Engineer: The target is an aspartyl-phosphate phosphatase Spo0E family protein from Eubacteriales.

Target sequence: MSKELMYILITKMHLRLNDLIEKNNFDLLNEEVLHYSQRLDKILSLYNRIVQRDKTYAFSLSHLNKAARCN

Starting antibody Fv, with heavy (HC) and light (LC) chains each numbered sequentially: VH: QVQLVQSGAEVKKPGASVKVSCKAFGYTSTNSSSHWVRQAPGQGLEWVGWIGPYRGKTLYAQKFQGRVTMTRDTSISTAYMELSRLRSDDTAVYYCARESTSDGEDDNFYYWGQGTMVTVSS VL: DIQMTQSPSSVSASVGDRVTIACRASQSIWYDLNWYQQRPGKAPQLLIYLYFILQSGVPSRFSGSGSGTDFTLTINSLQPEDFATYYCQQMWSYPSTFGGGTKLEIK

The two are predicted to dock like this:
Amino acid sequence: MSKELMYILITKMHLRLNDLIEKNNFDLLNEEVLHYSQRLDKILSLYNRIVQRDKTYAFSLSHLNKAARCN
Amino acid sequence: QVQLVQSGAEVKKPGASVKVSCKAFGYTSTNSSSHWVRQAPGQGLEWVGWIGPYRGKTLYAQKFQGRVTMTRDTSISTAYMELSRLRSDDTAVYYCARESTSDGEDDNFYYWGQGTMVTVSS
Amino acid sequence: DIQMTQSPSSVSASVGDRVTIACRASQSIWYDLNWYQQRPGKAPQLLIYLYFILQSGVPSRFSGSGSGTDFTLTINSLQPEDFATYYCQQMWSYPSTFGGGTKLEIK
């Protein structure tokens, strides 16, 4: 159900984490960077559990690529 | 099942301090973030501050800077918020909330305590 | 600080109605927005995190949408237990901030 949206969100969150790191002069110990990184780790963990349980991880990669372009 | 239990209601005079505790029960990593949020009677929610998951760094809302201290004791899964130089407009219910960690089998992302009423009156 | 403006401040509706509640941030919070339900005398309960993801156990009649600065909570086919106050919260930038709340009352 929400696996495609979660994958899209994860992709966008990675892009935003990179922007946040750059905004903070590559200080990976910055509190905002650490907070966002922790939240990304949580969503990644949830996504992996859903994919592992469902056994149907056949959502289209091309669909995710289109969504990622829409920043 | 994770549960956050806060210390009991407090009645304080202006100028005093209060320390509220928030103990976690169940499967919870000691590396979770803790937030404190308050709600004055009949009012909305107000974020007080945060203590981070890895190094215990704290961030406080500006209006509480210099009056609030957040700490934790990971050995007993307990977070604390202390507010000093109390004023009547500090009368509120104080909530703790913890973020779940990525290393657990936990489906929930946030847990909230039941709230602690702090009444400041002359 | 990022200000969160919720609208409307209150709404009257009937069981079975569809209700939308808006939340606007004063600057981009990217996707880092939570929605909470609070019944009288109770702690807030998380409904939605990261703007669209339902917390475990939340009925599918609740949904979240939006992007950047403009976010919406939608409740389809209201049930009696849905009459409560709803808050949005941005978690992108510290200090974290809440909207002023929307009280949903039975018509």
């Amino acid at each position: 159900m929400s696996k495609e949206l979660m994958y899209i969100l994860i992709t966008k969150m990675h892009l935003r984490l990179n922007d946040l790191i750059e905004k903070n002069n590559f200080d990976l110990l910055n509190e905002e960077v650490l907070h966002y990184s922790q939240r990304l780790d949580k969503i990644l963990s949830l996504y992996n559990r859903i994919v592992q349980r469902d056994k149907t991880y056949a959502f289209s990669l091309s669909h995710l690529n289109k969504a990622a372009r829409c920043n | 099942q994770v549960q956050l239990v806060q210390s009991g209601a407090e009645v304080k005079k202006p100028g005093a301090s209060v320390k509220v505790s928030c103990k976690a029960f169940g499967y919870t990593s000691t590396n979770s973030s803790s937030h404190w949020v308050r709600q004055a009677p009949g009012q909305g929610l107000e974020w007080v501050g945060w203590i981070g998951p890895y190094r215990g760094k704290t961030l406080y809302a500006q209006k509480f800077q210099g009056r609030v201290t957040m700490t934790r004791d990971t050995s007993i899964s307990t977070a604390y918020m202390e507010l000093s130089r109390l004023r009547s407009d500090d009368t509120a219910v104080y909530y703790c909330a913890r973020e779940s960690t990525s290393d657990g089998e936990d489906d929930n992302f946030y847990y909230w305590g039941q709230g602690t009423m702090v009444t400041v009156s002359s | 600080d990022i200000q969160m403006t919720q609208s409307p401040s209150s709404v009257s509706a009937s069981v079975g109605d569809r209700v939308t509640i808006a939340c606007r941030a004063s600057q981009s919070i990217w996707y880092d927005l939570n929605w909470y339900q609070q019944r009288p005398g109770k702690a807030p309960q998380l409904l939605i995190y990261l703007y669209f993801i339902l917390q475990s156990g939340v009925p599918s009649r609740f949904s979240g949408s939006g992007s950047g600065t403009d976010f919406t909570l939608t409740i389809n086919s209201l049930q009696p237990e849905d009459f409560a106050t709803y808050y949005c919260q941005q978690m992108w930038s510290y200090p974290s901030t809440f909207g002023g709340g929307t009280k949903l009352e039975i018509k």

Analyst: All the structures and binding effects here are computed predictions, not measurements.

Engineer: LC Tyr31, in CDR-L1, rests against target Leu9 and Lys12. Does LC Tyr31Phe give better predicted affinity than the starting design has?

Analyst: Yes, better predicted affinity, so this candidate becomes the parent for further replacements. Phenylalanine keeps both contacts and adds target Met13 and Tyr36. Losing the hydroxyl probably suits this largely hydrophobic patch.

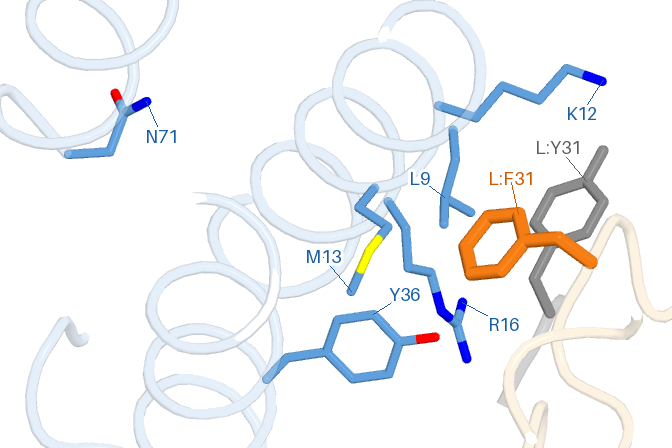
LC Tyr31Phe, with the old side chain gray, the new one orange, and target residues including Leu9, Lys12, Met13 and Tyr36 blue. Throughout, dashed lines are the polar contacts of just the one model drawn; a bond that most other predictions lack is treated as absent in the text.

Engineer: HC Glu105, in CDR-H3, only grazes target Arg49. Does HC Glu105Trp raise, lower or preserve predicted binding?

Analyst: It lowers predicted binding sharply, and no reliable bound structure emerges. A bulky ring may fit poorly where an acid suited the nearby arginine, though so faint a contact hardly explains the size of the loss.

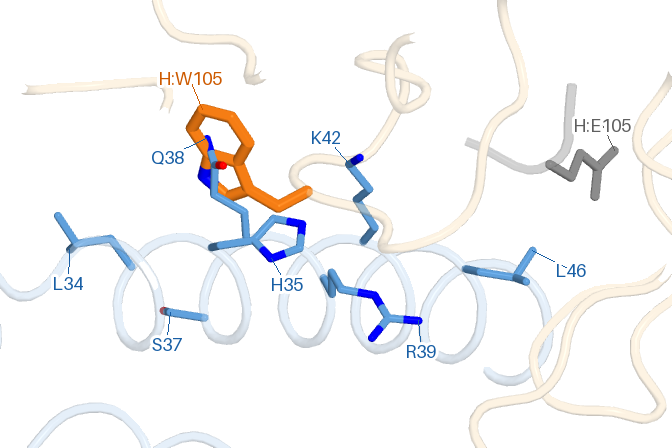
HC Glu105Trp overlaid on the parent's pose, with target residues including Gln38, Arg39 and Lys42.

Engineer: HC Gly52 brushes target Glu31, while LC Leu50 nestles against target Leu9, Met13 and Ile43. Would I regret ordering HC Gly52Asn + LC Leu50Ile?

Analyst: Probably; predicted binding gets worse, and the binder's placement is uncertain. Asparagine may crowd CDR-H2, or isoleucine's branching may fit the hydrophobic patch less well.

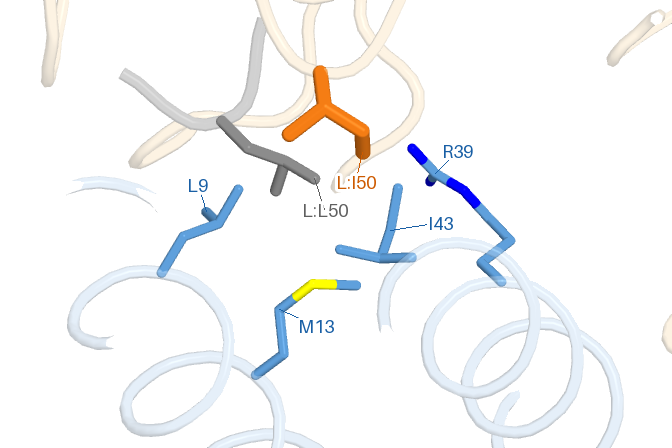
LC Leu50Ile with target Leu9, Met13, Arg39 and Ile43.

Engineer: HC Arg55, in CDR-H2, lies against target Leu29 and Glu31 and hydrogen-bonds to both. HC Ser100 skims target Lys42. Does HC Arg55Asn + HC Ser100Ala improve on the parent's predicted affinity?

Analyst: Yes, far better predicted affinity, and both replacements carry forward. Asparagine keeps the hydrogen bonds but stops packing against target Leu29, while alanine still skims target Lys42. HC Pro53 and HC Thr101 gain contacts with target Glu31 and Gln38, respectively. The smaller side chains may let the loops settle closer, but neither can take sole credit.

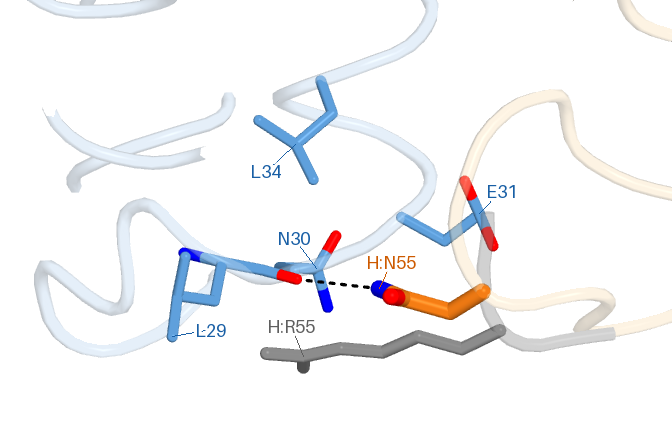
HC Arg55Asn with target Leu29, Asn30, Glu31 and Leu34.

Engineer: LC Phe31 now touches target Leu9, Lys12 and Met13, and LC Pro95 has no lasting target contact. Does LC Phe31Tyr + LC Pro95Ile raise, lower or preserve modelled binding?

Analyst: It lowers modelled binding greatly, leaving no dependable pose. That agrees with the earlier preference for phenylalanine, although removing the proline may also disturb the shape of CDR-L3.

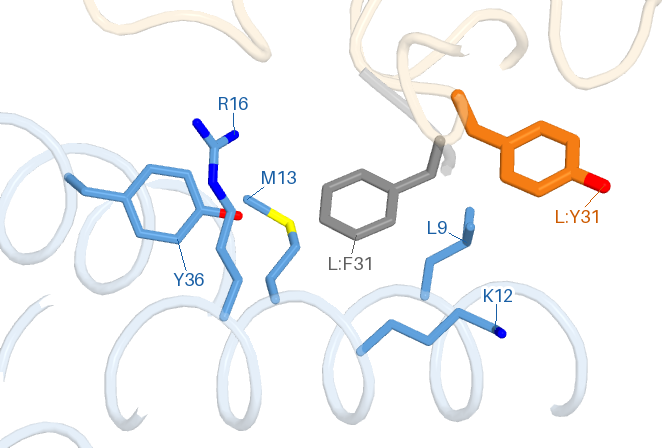
LC Phe31Tyr with target Leu9, Lys12, Met13, Arg16 and Tyr36.

Engineer: HC Ser33 hydrogen-bonds to target His35, and HC Pro53 sits against target Glu31, His35 and Gln38. Is HC Ser33Leu + HC Pro53Leu an order I'd regret?

Analyst: Probably; expected binding gets much worse, and the new contacts can't be assigned. My inference is that this snug spot against the target helix lacks room for one or both leucines.

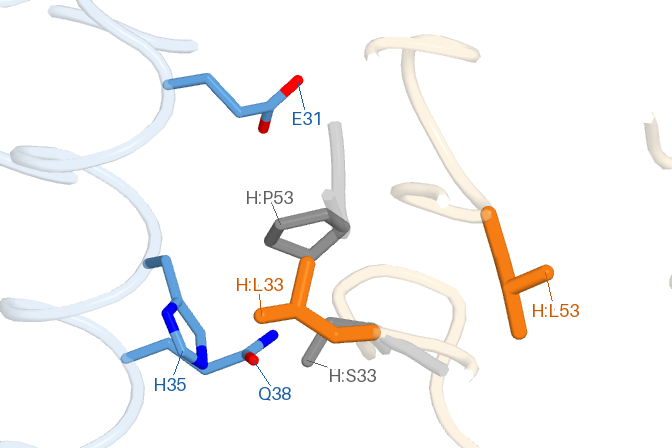
HC Ser33Leu + HC Pro53Leu overlaid on the parent's pose, with target Glu31, His35 and Gln38.

Engineer: HC Trp50 leans on target Glu31 and His35, while LC Tyr51 just reaches target Leu5. Does HC Trp50Gln + LC Tyr51Phe give better computed affinity?

Analyst: No, far poorer computed affinity. Glutamine hydrogen-bonds to target Glu31 and His35, but HC Ser33 and HC Pro53 lose their hold on that histidine. The phenylalanine makes no consistent contact. New hydrogen bonds may be a poor trade for tryptophan's broad packing surface.

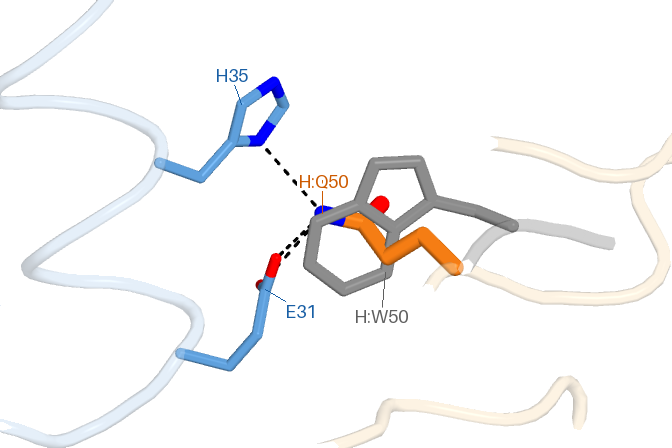
HC Trp50Gln with target Glu31 and His35.

Engineer: HC Asp107 forms a salt bridge with target Arg49, and HC Trp50 still meets target Glu31 and His35. Which way does HC Trp50His + HC Asp107Arg move predicted binding, if at all?

Analyst: Predicted binding falls steeply, with no trustworthy pose. Arginine would put a positive charge near target Arg49, and histidine offers less surface than tryptophan. Either could be responsible.

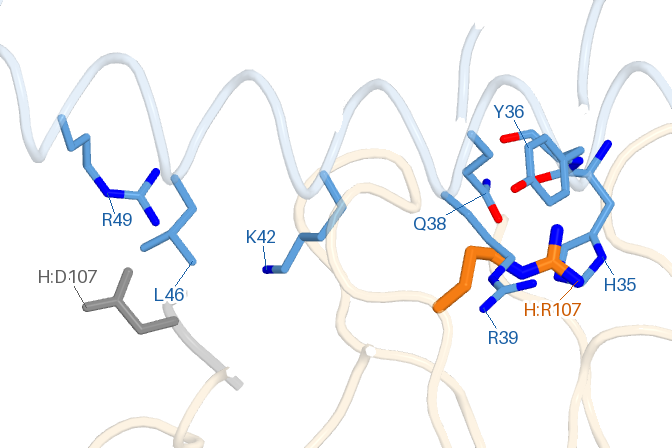
HC Asp107Arg overlaid on the parent's pose, with target residues including Lys42, Leu46 and Arg49.

Engineer: HC Tyr54 contacts target Leu34 and Arg69 and hydrogen-bonds to target Glu31 and Gln38. LC Tyr94 rests on target Glu32. Would I regret ordering HC Tyr54Gly + LC Tyr94Pro?

Analyst: Probably; modelled binding gets far worse, and the bound arrangement is unclear. Two aromatic contact surfaces disappear, and glycine and proline may also reshape their loops.

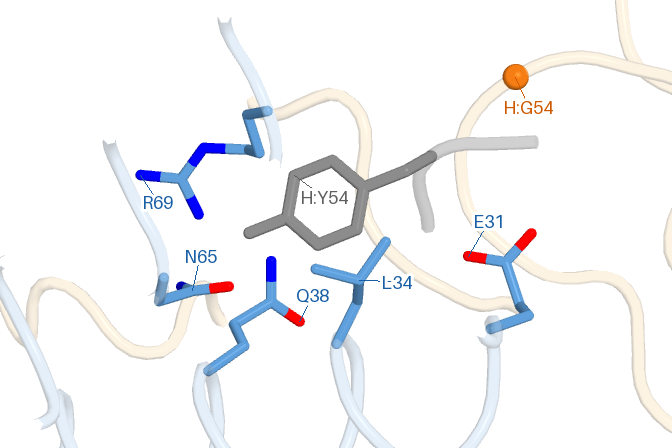
HC Tyr54Gly overlaid on the parent's pose, with target residues including Glu31, Leu34, Gln38 and Arg69.

Engineer: LC Trp30 lies against target Lys12, while LC Leu54 has no regular target partner. Does LC Trp30Glu + LC Leu54Met beat the parent's predicted affinity?

Analyst: Yes, better predicted affinity, and this candidate becomes the parent. Glutamate makes no persistent contact and methionine only grazes target Met1, so the contacts don't explain the gain. Longer-range attraction between glutamate and target Lys12 is one possibility.

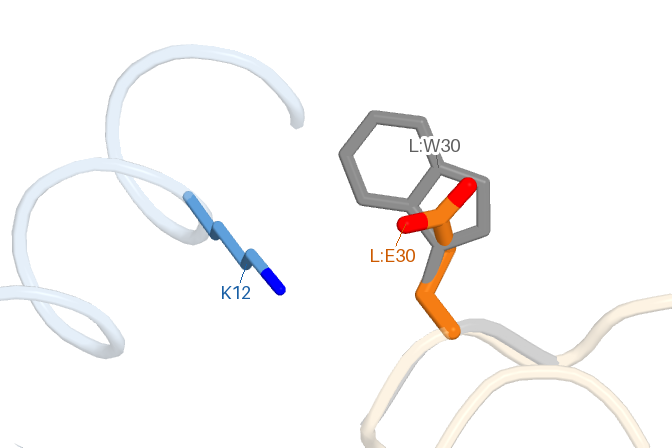
LC Trp30Glu with target Lys12.

Engineer: HC Ser102, in CDR-H3, touches target Asp41, and LC Met54 grazes target Met1. Does HC Ser102Tyr + LC Met54Phe raise, lower or preserve computed binding?

Analyst: It lowers computed binding. Tyrosine adds packing with target Lys42 and a backbone hydrogen bond to target Ser45, while phenylalanine finds no stable partner. However, HC Ser33 and HC Pro53 let go of target His35, suggesting that the added bulk shifts the binder.

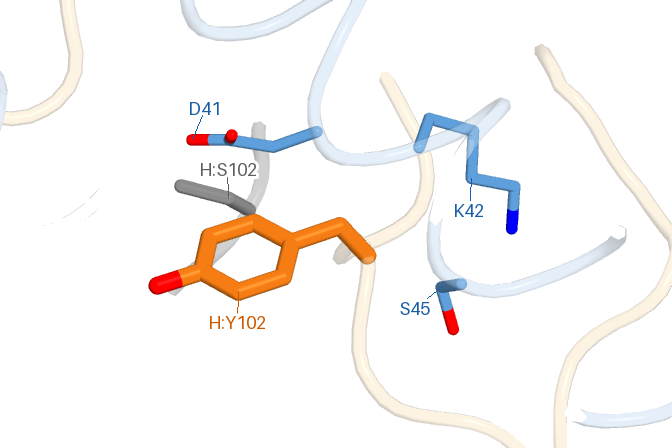
HC Ser102Tyr with target Asp41, Lys42 and Ser45.

Engineer: HC Asn31 makes a backbone hydrogen bond to target Gln38. LC Trp92 makes one to target Arg16 and also lies against it. Is HC Asn31Val + LC Trp92Lys something I'd regret ordering?

Analyst: Probably; predicted binding gets much worse. Valine loses the bond to target Gln38, and lysine still touches target Arg16 but without the hydrogen bond. Repulsion between those positive side chains plausibly compounds the losses.

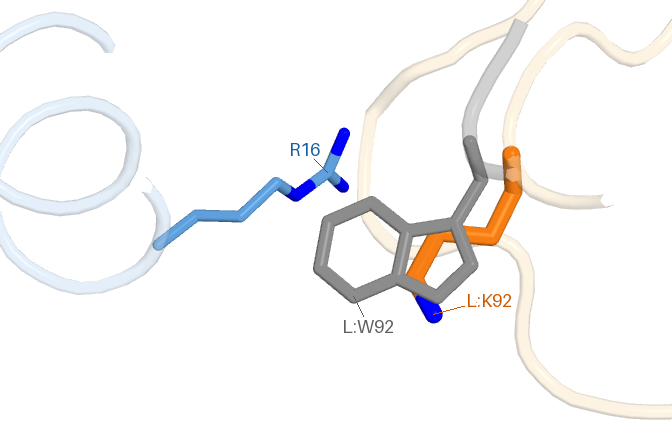
LC Trp92Lys with target Arg16.

Engineer: HC Thr101 contacts target Gln38 and has a backbone hydrogen bond to target Lys42. HC Asp106 has such bonds to target Lys42 and Arg49. Does HC Thr101Asp + HC Asp106Tyr give better expected affinity?

Analyst: No, poorer expected affinity. The new aspartate scarcely reaches target Lys42, and tyrosine holds no contact. HC Glu99 gains a salt bridge to that lysine, but apparently this can't offset the bonds CDR-H3 loses.

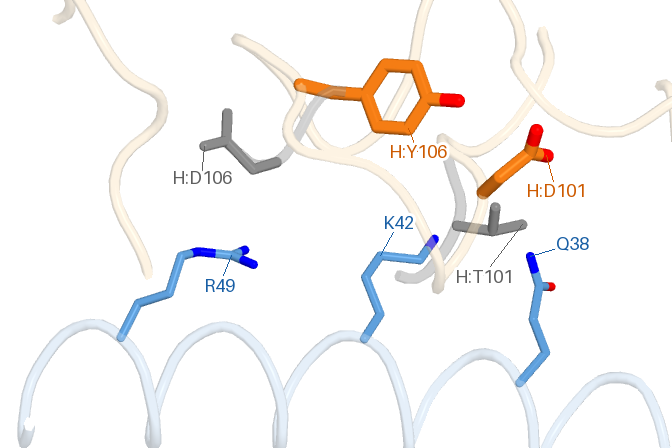
HC Thr101Asp + HC Asp106Tyr with target Gln38, Lys42 and Arg49.

Engineer: HC Asn55 hydrogen-bonds to target Leu29 and Glu31, and LC Phe52, in CDR-L2, covers target Leu5, Met6 and Leu9. Does HC Asn55Lys + LC Phe52Trp raise, lower or preserve predicted binding?

Analyst: It lowers predicted binding. Lysine keeps only the backbone bond to target Glu31, while tryptophan trades target Leu9 for Met1. Either the missing bond to target Leu29 or the shifted ring could account for the decline.

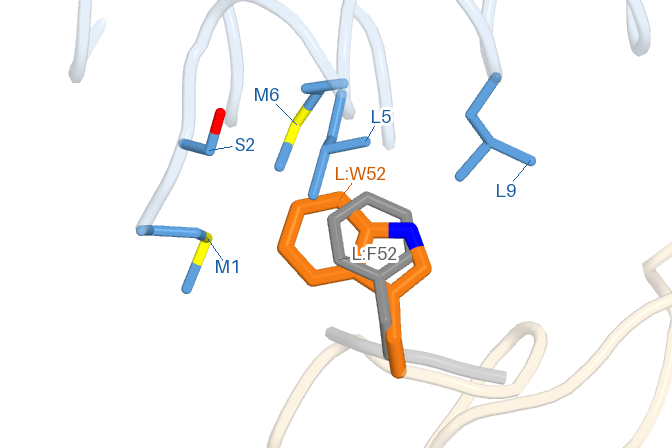
LC Phe52Trp with target Met1, Ser2, Leu5, Met6 and Leu9.

Engineer: HC Ala100 skims target Lys42, and HC Phe109 presses against target Lys42 and Ile43. Would I regret ordering HC Ala100Thr + HC Phe109Val?

Analyst: Not really; modelled binding is about unchanged, and the parent stays. Threonine hydrogen-bonds to target Lys42, valine loses the ring's contacts, and HC Asp107 picks up target Leu46. The gains and losses may cancel.

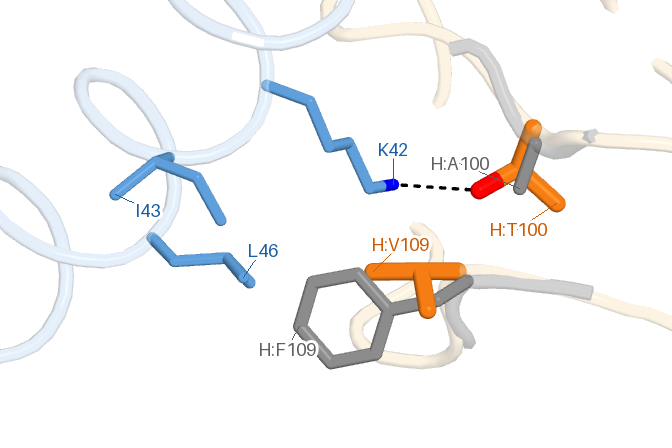
HC Ala100Thr + HC Phe109Val with target Lys42, Ile43 and Leu46.

Engineer: LC Asp32 forms a salt bridge with target Arg39, and LC Phe52 covers target Leu5, Met6 and Leu9. Does LC Asp32Asn + LC Phe52Arg give better predicted affinity?

Analyst: No, far poorer predicted affinity, with no convincing bound structure. Asparagine removes the salt bridge's negative charge, and arginine brings a charge to a hydrophobic patch. Both are plausible costs.

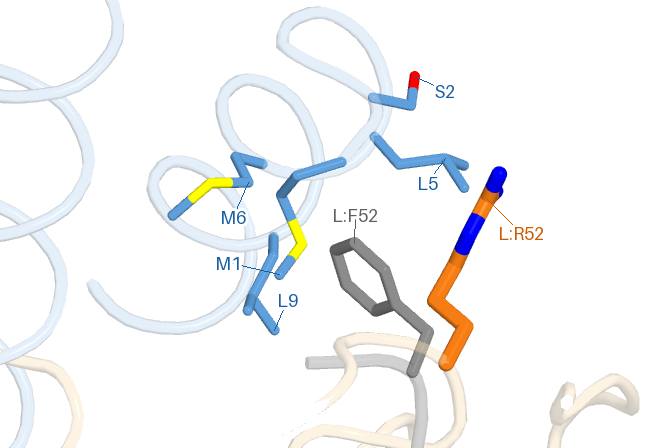
LC Phe52Arg overlaid on the parent's pose, with target residues including Leu5, Met6 and Leu9.

Engineer: Which candidate comes out best overall?

Analyst: The one carrying HC Arg55Asn + HC Ser100Ala + LC Trp30Glu + LC Tyr31Phe + LC Leu54Met. Its predicted binding is far better than the starting design's, and its interface is modelled with confidence.

Its sequence: VH: QVQLVQSGAEVKKPGASVKVSCKAFGYTSTNSSSHWVRQAPGQGLEWVGWIGPYNGKTLYAQKFQGRVTMTRDTSISTAYMELSRLRSDDTAVYYCAREATSDGEDDNFYYWGQGTMVTVSS VL: DIQMTQSPSSVSASVGDRVTIACRASQSIEFDLNWYQQRPGKAPQLLIYLYFIMQSGVPSRFSGSGSGTDFTLTINSLQPEDFATYYCQQMWSYPSTFGGGTKLEIK

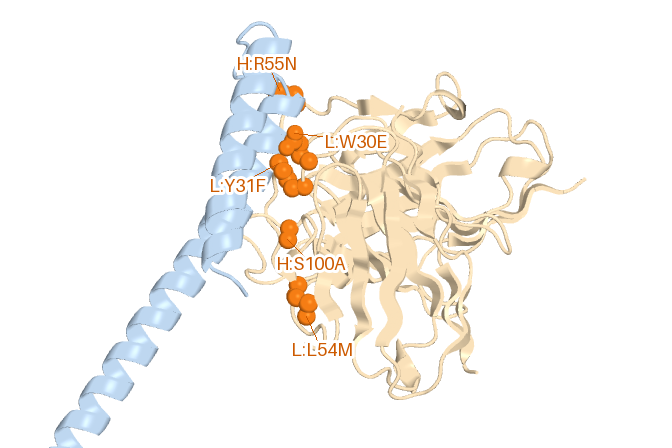
The whole final complex, with the target pale blue, the binder pale orange and side chains that differ from the start as orange spheres.

Engineer: What does this target want from a binder?

Analyst: The predictions favor nonpolar side chains over target Leu5, Met6, Leu9, Met13 and Ile43, supplied by LC Phe31, LC Leu50 and LC Phe52. Phenylalanine over tyrosine at LC position 31 is the only gain traced to a single replacement; most other preferences are inferred from pairs.

Around target Glu31, His35 and Gln38, they favor compact HC Ser33 and HC Pro53 beside aromatic HC Trp50 and HC Tyr54, with HC Asn55 bonding to the backbone of target Leu29. They also favor acids facing target Arg39 and Arg49, namely LC Asp32 and HC Asp107, along with CDR-H3 backbone bonds to target Lys42 and LC Trp92 against target Arg16.

The predictions argue against positive charges near those arginines or on the hydrophobic patch, and against bulky rings at HC positions 102, 105 and 106. They also discourage adding contacts at the expense of the fit around target His35.